Researcher: This site mixes greasy and charged side chains along its strands, beside a polar loop. A binder has to cover the greasy parts while repaying any polar group it takes out of water. The target is a peptidase A2 domain-containing protein from a Chloroflexota bacterium, possibly just one domain of it.

Target sequence: MSSVEFGNGNRHELARLGPTIDAVVTPHHGNQTALRRFPALIDTGASETCIDAELAISLDLPAVDRQLISTPLGQDYILRYLARIELPDLNVGKVGSVPGVHLSEGGQYHRLLIGRDLLQDMVLAYDGPVGIGSLTIRL

The starting binder is a 115-residue nanobody: QVQLVESGGGLVQAGGSLRLSCAASGFTNLPDIPYWYRQAPGKEREWVAAIHTDVPLTEYADSVKGRFTISRDNAKNTVYLQMNSLKPEDTAVYYCYVEDLREYWGQGTQVTVSA

Predicted structure:
Amino acid sequence: MSSVEFGNGNRHELARLGPTIDAVVTPHHGNQTALRRFPALIDTGASETCIDAELAISLDLPAVDRQLISTPLGQDYILRYLARIELPDLNVGKVGSVPGVHLSEGGQYHRLLIGRDLLQDMVLAYDGPVGIGSLTIRL
Amino acid sequence: QVQLVESGGGLVQAGGSLRLSCAASGFTNLPDIPYWYRQAPGKEREWVAAIHTDVPLTEYADSVKGRFTISRDNAKNTVYLQMNSLKPEDTAVYYCYVEDLREYWGQGTQVTVSA
């Protein structure tokens, strides 16, 4: 059983920023290199885990498919990238194709969205009055 | 729980062929990307090949391109590595690998290619 806490007891900051944990992104088959942690939003509204498209490009991740999406501005086109996404504080990860979405271009802090594809195996606790929460994998 | 069992390794002369199998159990479907890795004596484990579940994409290390073919049979939850035109430098323990929340490695199967 692995668990990570988020928030720091500041309820307004947790409400503003959202439940945030560290993620590491590497090529799906490359050697381990110096690993930078990126802020990932725990997002129960996302069906799939997603990566910031600008991050995927900066890491030179392979683009392997394209995906048509609907936005408030109409139809848009995004790429899917091959990545290894690890959540080091939980000691788990996924390897596969993930949608590249425009997070940083839209001014967002997070570089990943952790979707229900991963969350379905986890317990999310969010204590809004206290400003803290946790994500737990039961093994 | 998840189990990976490799088979099909053995001794073969250079220029020969072998077909490795990796039987996966404990999944409803194979994870998104099954892999083959290998480790020669005294060397670090290296990636060999990958096959994608969602798109018709296979990928190979430069050292094996054109000689090795990765494939899968979803009905059997099995991944294969067809190895042709084998060379002595292909001598290694071959591992299948998947990641589904955790890393899963098989026990490995020895491939020895004699001159």

How should we read the results?

Modeller: Every structure is computed, and every binding outcome is a prediction drawn from a modelled interface, with nothing measured. Numbering runs sequentially along each chain, without an antibody scheme. The starting nanobody, our first lead, has no reliable placement on the target.

Researcher: What is the expected binding outcome of E99D+E103D?

Modeller: Probably diminished binding. Both mutations shorten an acidic side chain in CDR3, the third binding loop, while keeping its charge. Neither design docks convincingly, so contacts cannot explain the decline.

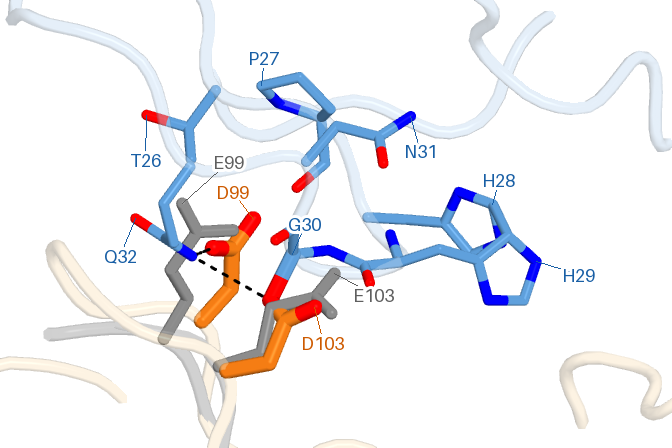
E99D+E103D near target His28 to Asn31, with the old binder laid onto the new pose; old side chains are gray, new ones orange and target residues blue. Dashes in these pictures mark polar contacts in a single prediction; only those that persist from model to model count as bonds in the text.

Researcher: What happens to binding if we go with Y35D+L57G?

Modeller: Predicted binding gets weaker. A CDR1 aromatic becomes a small acid, and a CDR2 leucine loses its side chain. Both remove nonpolar surface, but the pose stays uncertain and neither can be blamed alone.

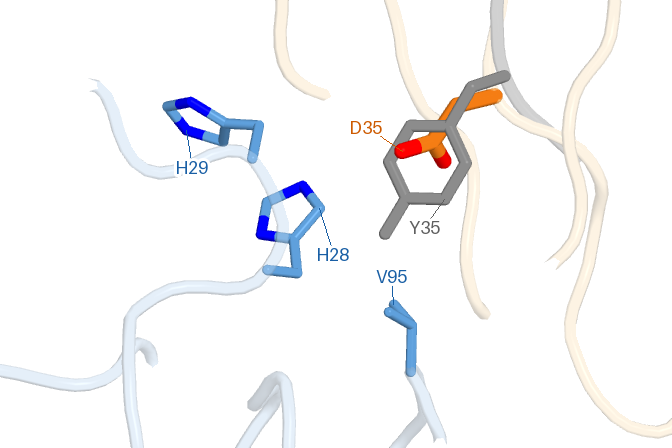
Y35D with target His28, His29 and Val95.

Researcher: Is binding lost with E59D+Y97D?

Modeller: Yes, it is predicted to decline. The pair shortens a CDR2 acid and replaces a CDR3 ring with another negative charge. There is no dependable pose to show which matters.

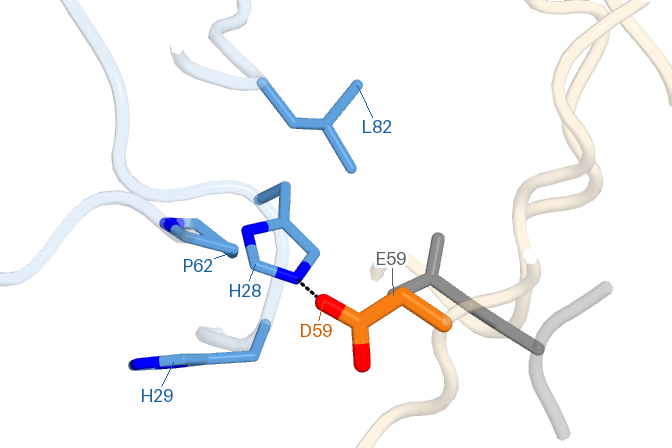
E59D with target His28, His29, Pro62 and Leu82.

Researcher: Does the I33L+L101N variant bind less or more avidly than the current lead?

Modeller: Less avidly, by prediction. One mutation moves a side-chain branch in CDR1, and the other makes a CDR3 leucine polar. The placement remains unresolved, as does the cause.

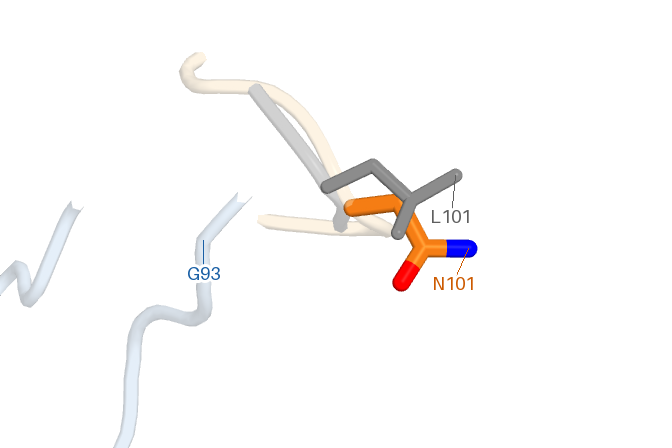
L101N near target Gly93, with the old binder laid onto the new pose.

Researcher: What should we expect from L101F?

Modeller: Probably weaker binding. Phenylalanine keeps this CDR3 position hydrophobic but is larger and flatter. Shape may matter here, though no trustworthy contacts support that inference.

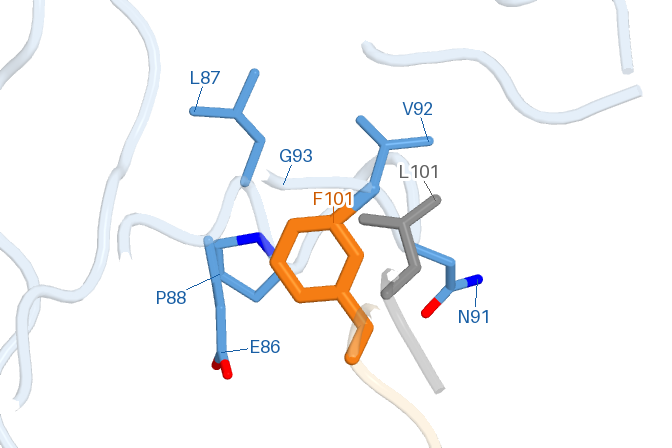
L101F near target Glu86, Asn91, Val92 and Gly93, with the old binder laid onto the new pose.

Researcher: What happens to binding with H52I?

Modeller: Nothing really; the prediction is roughly unchanged. This variant does take a definite pose, with its CDR2 isoleucine against target Leu82. That hydrophobic pairing brings no clear advantage, so the starting design remains the current lead.

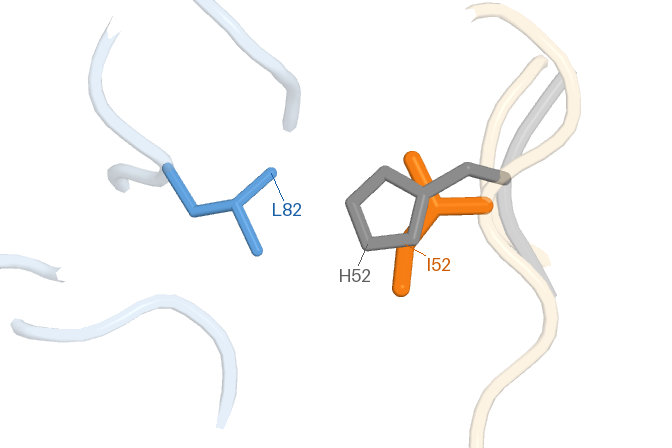
H52I with target Leu82.

Researcher: Is binding lost with I33V?

Modeller: Yes, modelled binding declines. Valine keeps the branching at this CDR1 position but has one carbon fewer. With neither design placed reliably, I cannot point to a lost contact.

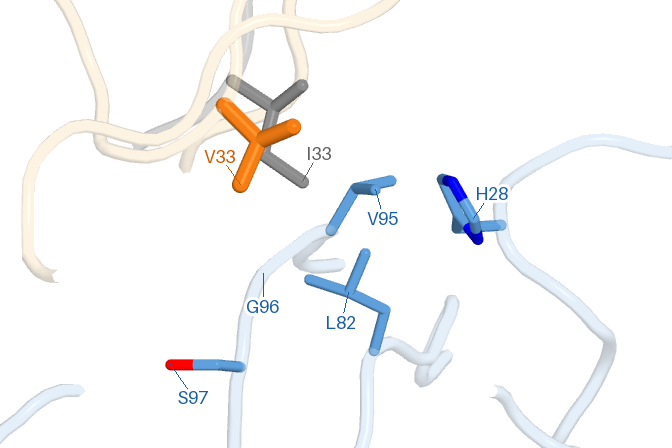
I33V with target His28, Leu82 and Val95 to Ser97.

Researcher: Does Y35K+E59L bind less or more avidly than the current lead?

Modeller: Less avidly, in the model. Adding lysine in CDR1 and removing an acid in CDR2 both make the binder more positive. No credible pose emerges to explain the result, and we keep the starting sequence.

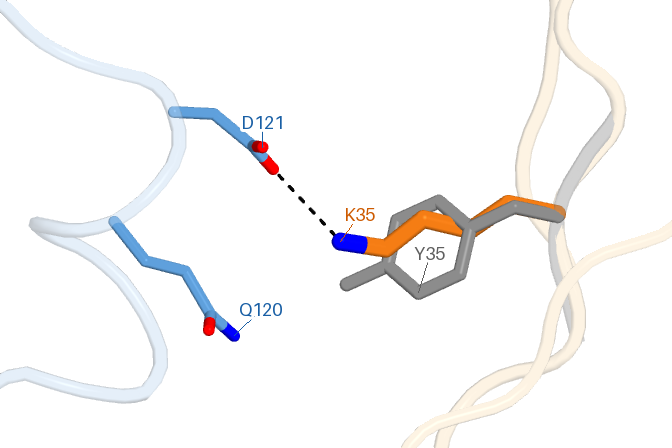
Y35K near target Gln120 and Asp121, with the old binder laid onto the new pose.

Researcher: What is the expected outcome of E99Y?

Modeller: Probably improved binding, and this becomes the current lead. The glutamate had no assignable contacts, whereas Tyr99 in CDR3 settles against target Arg84, Glu86 and the strand from Val92 to Val95. It hydrogen-bonds to the backbone of target Gly93, and its own backbone pairs with that of Val95.

The ring plausibly covers the strand and the carbon stems of charged side chains, where glutamate or aspartate would offer less surface and might be repelled by target Glu86.

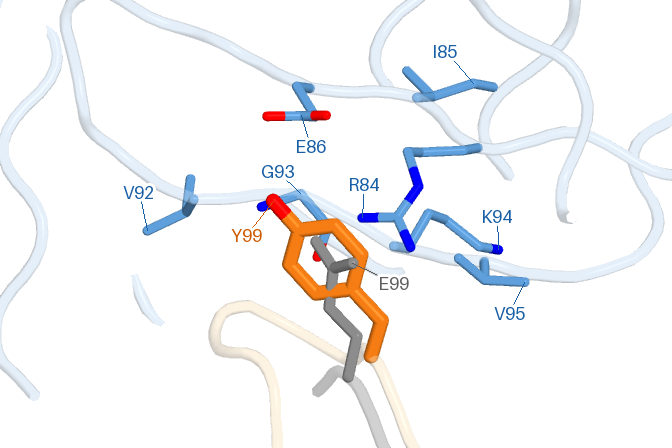
E99Y with target Arg84, Glu86 and Val92 to Val95.

Researcher: What happens if we add H52S?

Modeller: Predicted binding stays about level. Binder His52 rests on target Leu82, while the smaller serine finds no lasting partner. That contact seems to contribute little in this design, and the current lead keeps histidine.

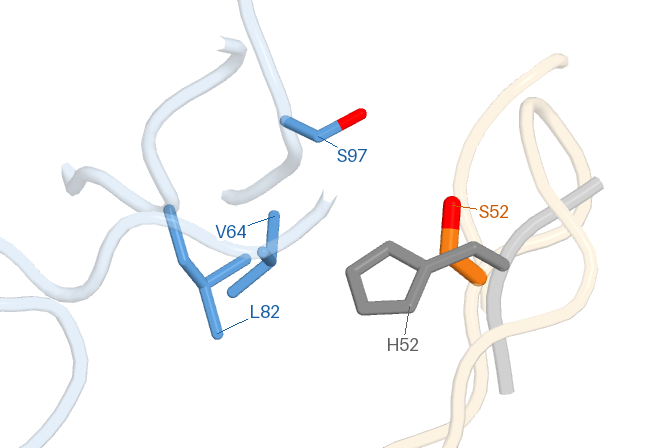
H52S with target Val64, Leu82 and Ser97.

Researcher: Is binding lost with D54Q?

Modeller: No, it is predicted to be preserved. Asp54 in CDR2 only grazes target Arg80 and Ser97, and the neutral glutamine brushes Glu48 and Arg80. The charge appears dispensable at this fringe position. The mutation is not carried forward.

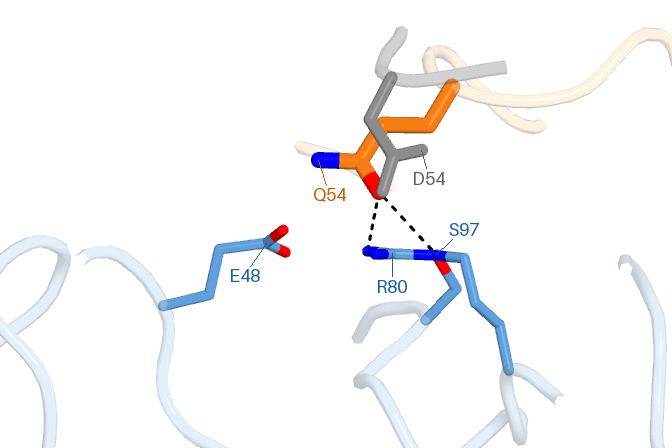
D54Q with target Glu48, Arg80 and Ser97.

Researcher: Does L101G bind less or more avidly than the current lead?

Modeller: Far less avidly, by prediction. Binder Leu101 lies against target Asp121, Ile137 and Leu139, and shares a backbone hydrogen bond with Gly93. With glycine, the whole pose becomes uncertain. Glycine could still form that bond, so the likely costs are lost hydrophobic packing and a floppier CDR3.

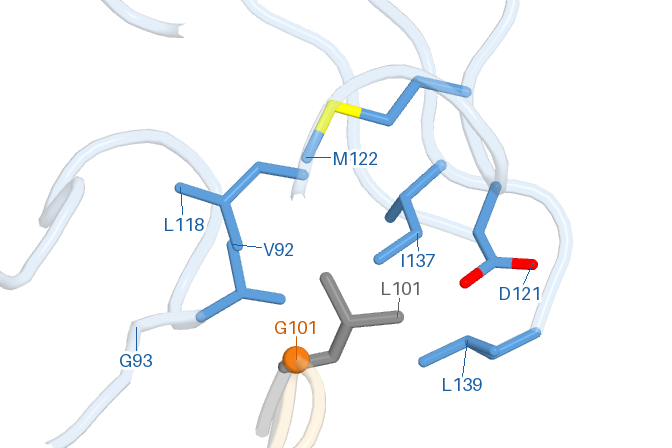
L101G near target Gly93, Asp121, Ile137 and Leu139, with the variant laid onto the earlier design's pose.

Researcher: What is the expected outcome of I33Y?

Modeller: Probably unchanged binding. Binder Ile33 just reaches target Val95, while tyrosine leans on Leu82. The new contact may merely offset the cost of fitting a bulkier group into CDR1. Isoleucine stays.

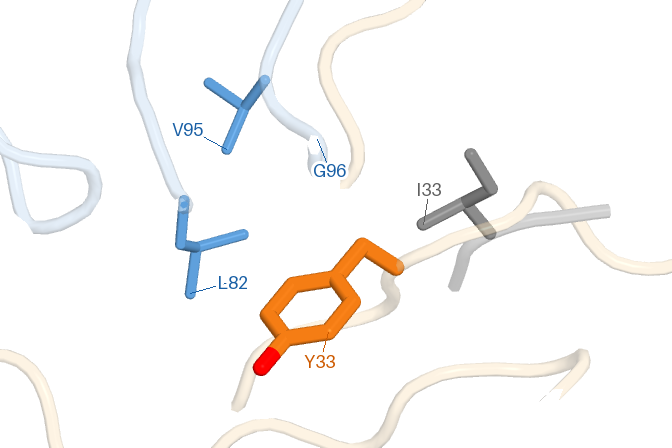
I33Y with target Leu82, Val95 and Gly96.

Researcher: What happens to binding if we go with Y35F?

Modeller: It improves greatly in the prediction, so Y35F joins E99Y in the current lead. Binder Tyr35 sits against target His28 and Val95. Phenylalanine keeps both and adds His29, while binder Leu101 gains contact with target Val92.

Only a hydroxyl is removed, and it had no hydrogen bond to the target. Burying an unpartnered polar group is costly, so deleting it may let the binder seat better.

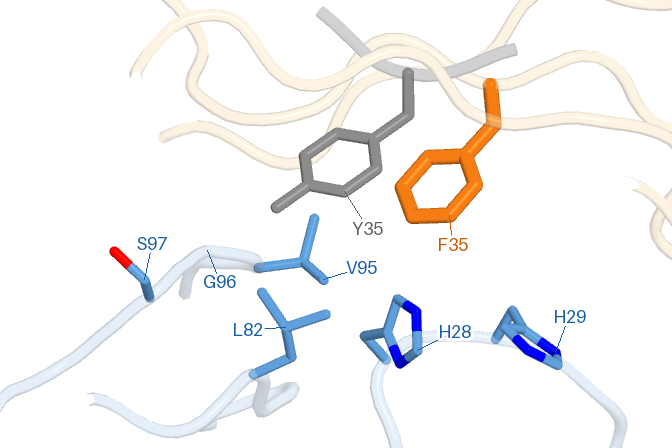
Y35F with target His28, His29 and Val95.

Researcher: Is binding lost with H52I on this background?

Modeller: Yes, computed binding declines. The CDR2 side chain trades target Leu82 for Val64. Meanwhile binder Ile33 loses its packing against target Val95, and binder Phe35 parts from target His29. The same mutation was neutral in the starting design, so its cost may come from disturbing CDR1 now that the loop is seated.

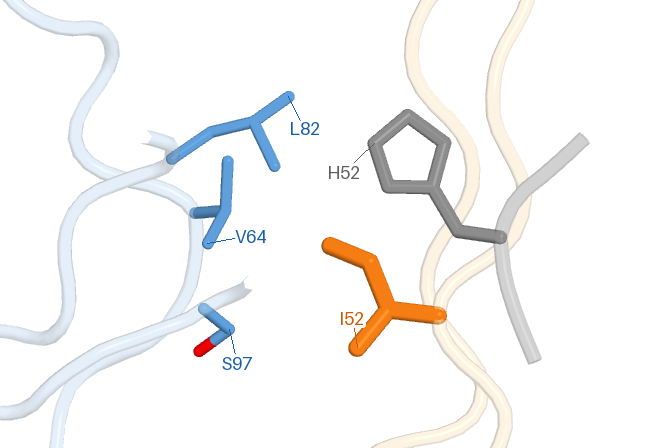
H52I with target Val64, Leu82 and Ser97.

Researcher: Does D32S bind less or more avidly than the current lead?

Modeller: Much less avidly, according to the model. Asp32 in CDR1 only skims target Lys94, Val95 and Gly96, and serine holds no stable contact. Such light contacts do not explain so large a drop. The aspartate might shape its loop or attract target Lys94, but that is conjecture.

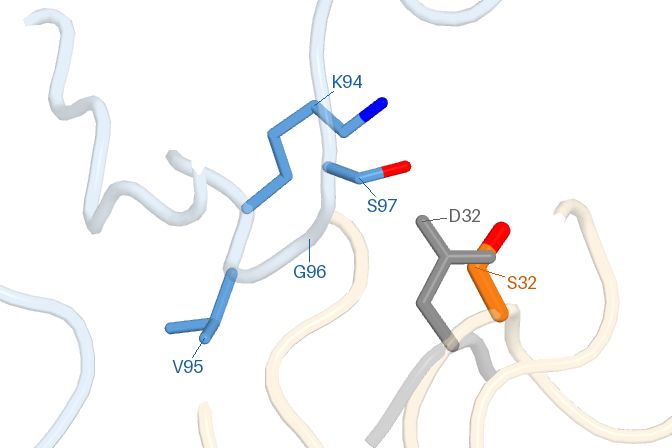
D32S with target Lys94 to Ser97.

Researcher: What should we expect from F35Q+V55I?

Modeller: Probably improved binding, and both enter the current lead. Binder Phe35 contacts target His28, His29 and Val95. Glutamine gives up Val95, stays against His29 and hydrogen-bonds to the His28 backbone. In CDR2, Val55 hardly reaches target Val64 and Asp65, whereas the longer isoleucine rests against Val64.

Elsewhere, binder Asp32 gains a hydrogen bond to the backbone of target Ser97, and binder Ile33 meets target His28, although binder Tyr97 loses its hydrogen bond to target Arg84. A well-partnered amide and fuller hydrophobic packing could both help, but no variant separates the two mutations.

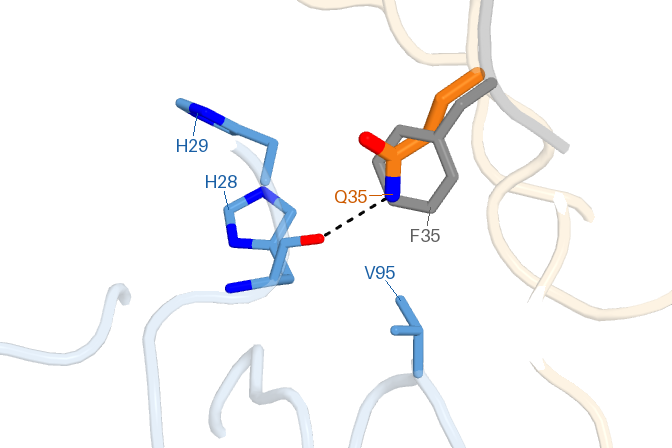
F35Q with target His28, His29 and Val95.

Researcher: What happens to binding with Y99R?

Modeller: It is predicted to weaken. Arginine forms a salt bridge with target Glu86, to which tyrosine hydrogen-bonds in the current lead. But it loses the packing against target Arg84 and Val92, and the hydrogen bonds to the Gly93 and Val95 backbones.

Binder Arg102 gains contact with target Val92, yet binder Asp32 lets go of target Gly96 and Ser97, and binder Glu103 loses its salt bridge to target Arg84. One new charge pair apparently cannot replace that network, so tyrosine stays.

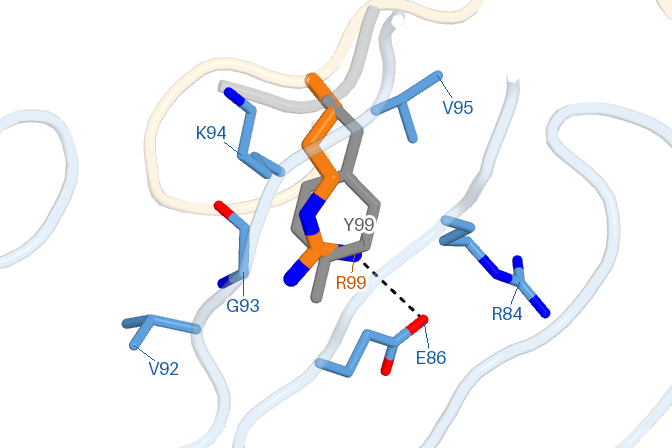
Y99R with target Arg84, Glu86 and Val92 to Val95.

Researcher: Which design comes out best overall?

Modeller: The one carrying Y35Q+V55I+E99Y relative to the start. Its predicted binding is far better, and its interface is modelled with confidence.

Final sequence: QVQLVESGGGLVQAGGSLRLSCAASGFTNLPDIPQWYRQAPGKEREWVAAIHTDIPLTEYADSVKGRFTISRDNAKNTVYLQMNSLKPEDTAVYYCYVYDLREYWGQGTQVTVSA

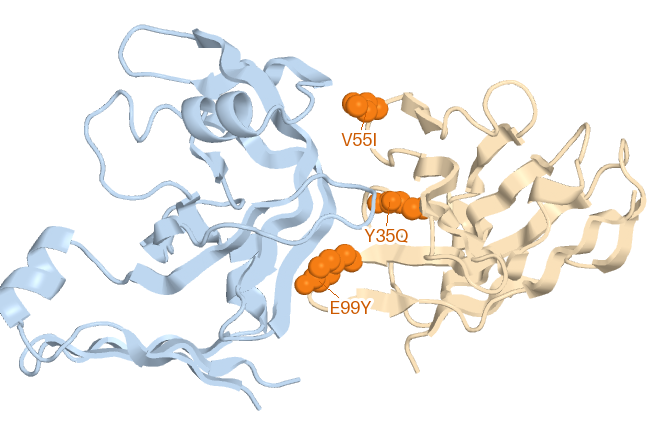
The final complex, with the target pale blue, the binder pale orange and the side chains changed by Y35Q+V55I+E99Y as orange spheres.

Researcher: So what does this target want from a binder?

Modeller: The predictions favor a CDR3 that pairs its backbone with target Gly93 and Val95. Binder Tyr99 supplies a ring that both packs and hydrogen-bonds, and Leu101 an aliphatic side chain for target Val92 and Ile137. Beside them, binder Arg102 lies against target Leu139, and binder Glu103 pairs with target Arg84.

In CDR1, they favor aspartate at 32, isoleucine or tyrosine at 33, and at 35 either phenylalanine or, together with Ile55 reaching target Val64, glutamine. The target loop from His28 to Asn31 also engages binder Glu59 and framework residues Tyr37, Arg45 and Trp47, though no variant isolates their contributions.

Binder position 54 tolerates glutamine and 52 tolerates serine. The predictions argue against glutamate, aspartate or arginine at 99, glycine or phenylalanine at 101, serine at 32, valine at 33, and isoleucine at 52 once the interface has formed.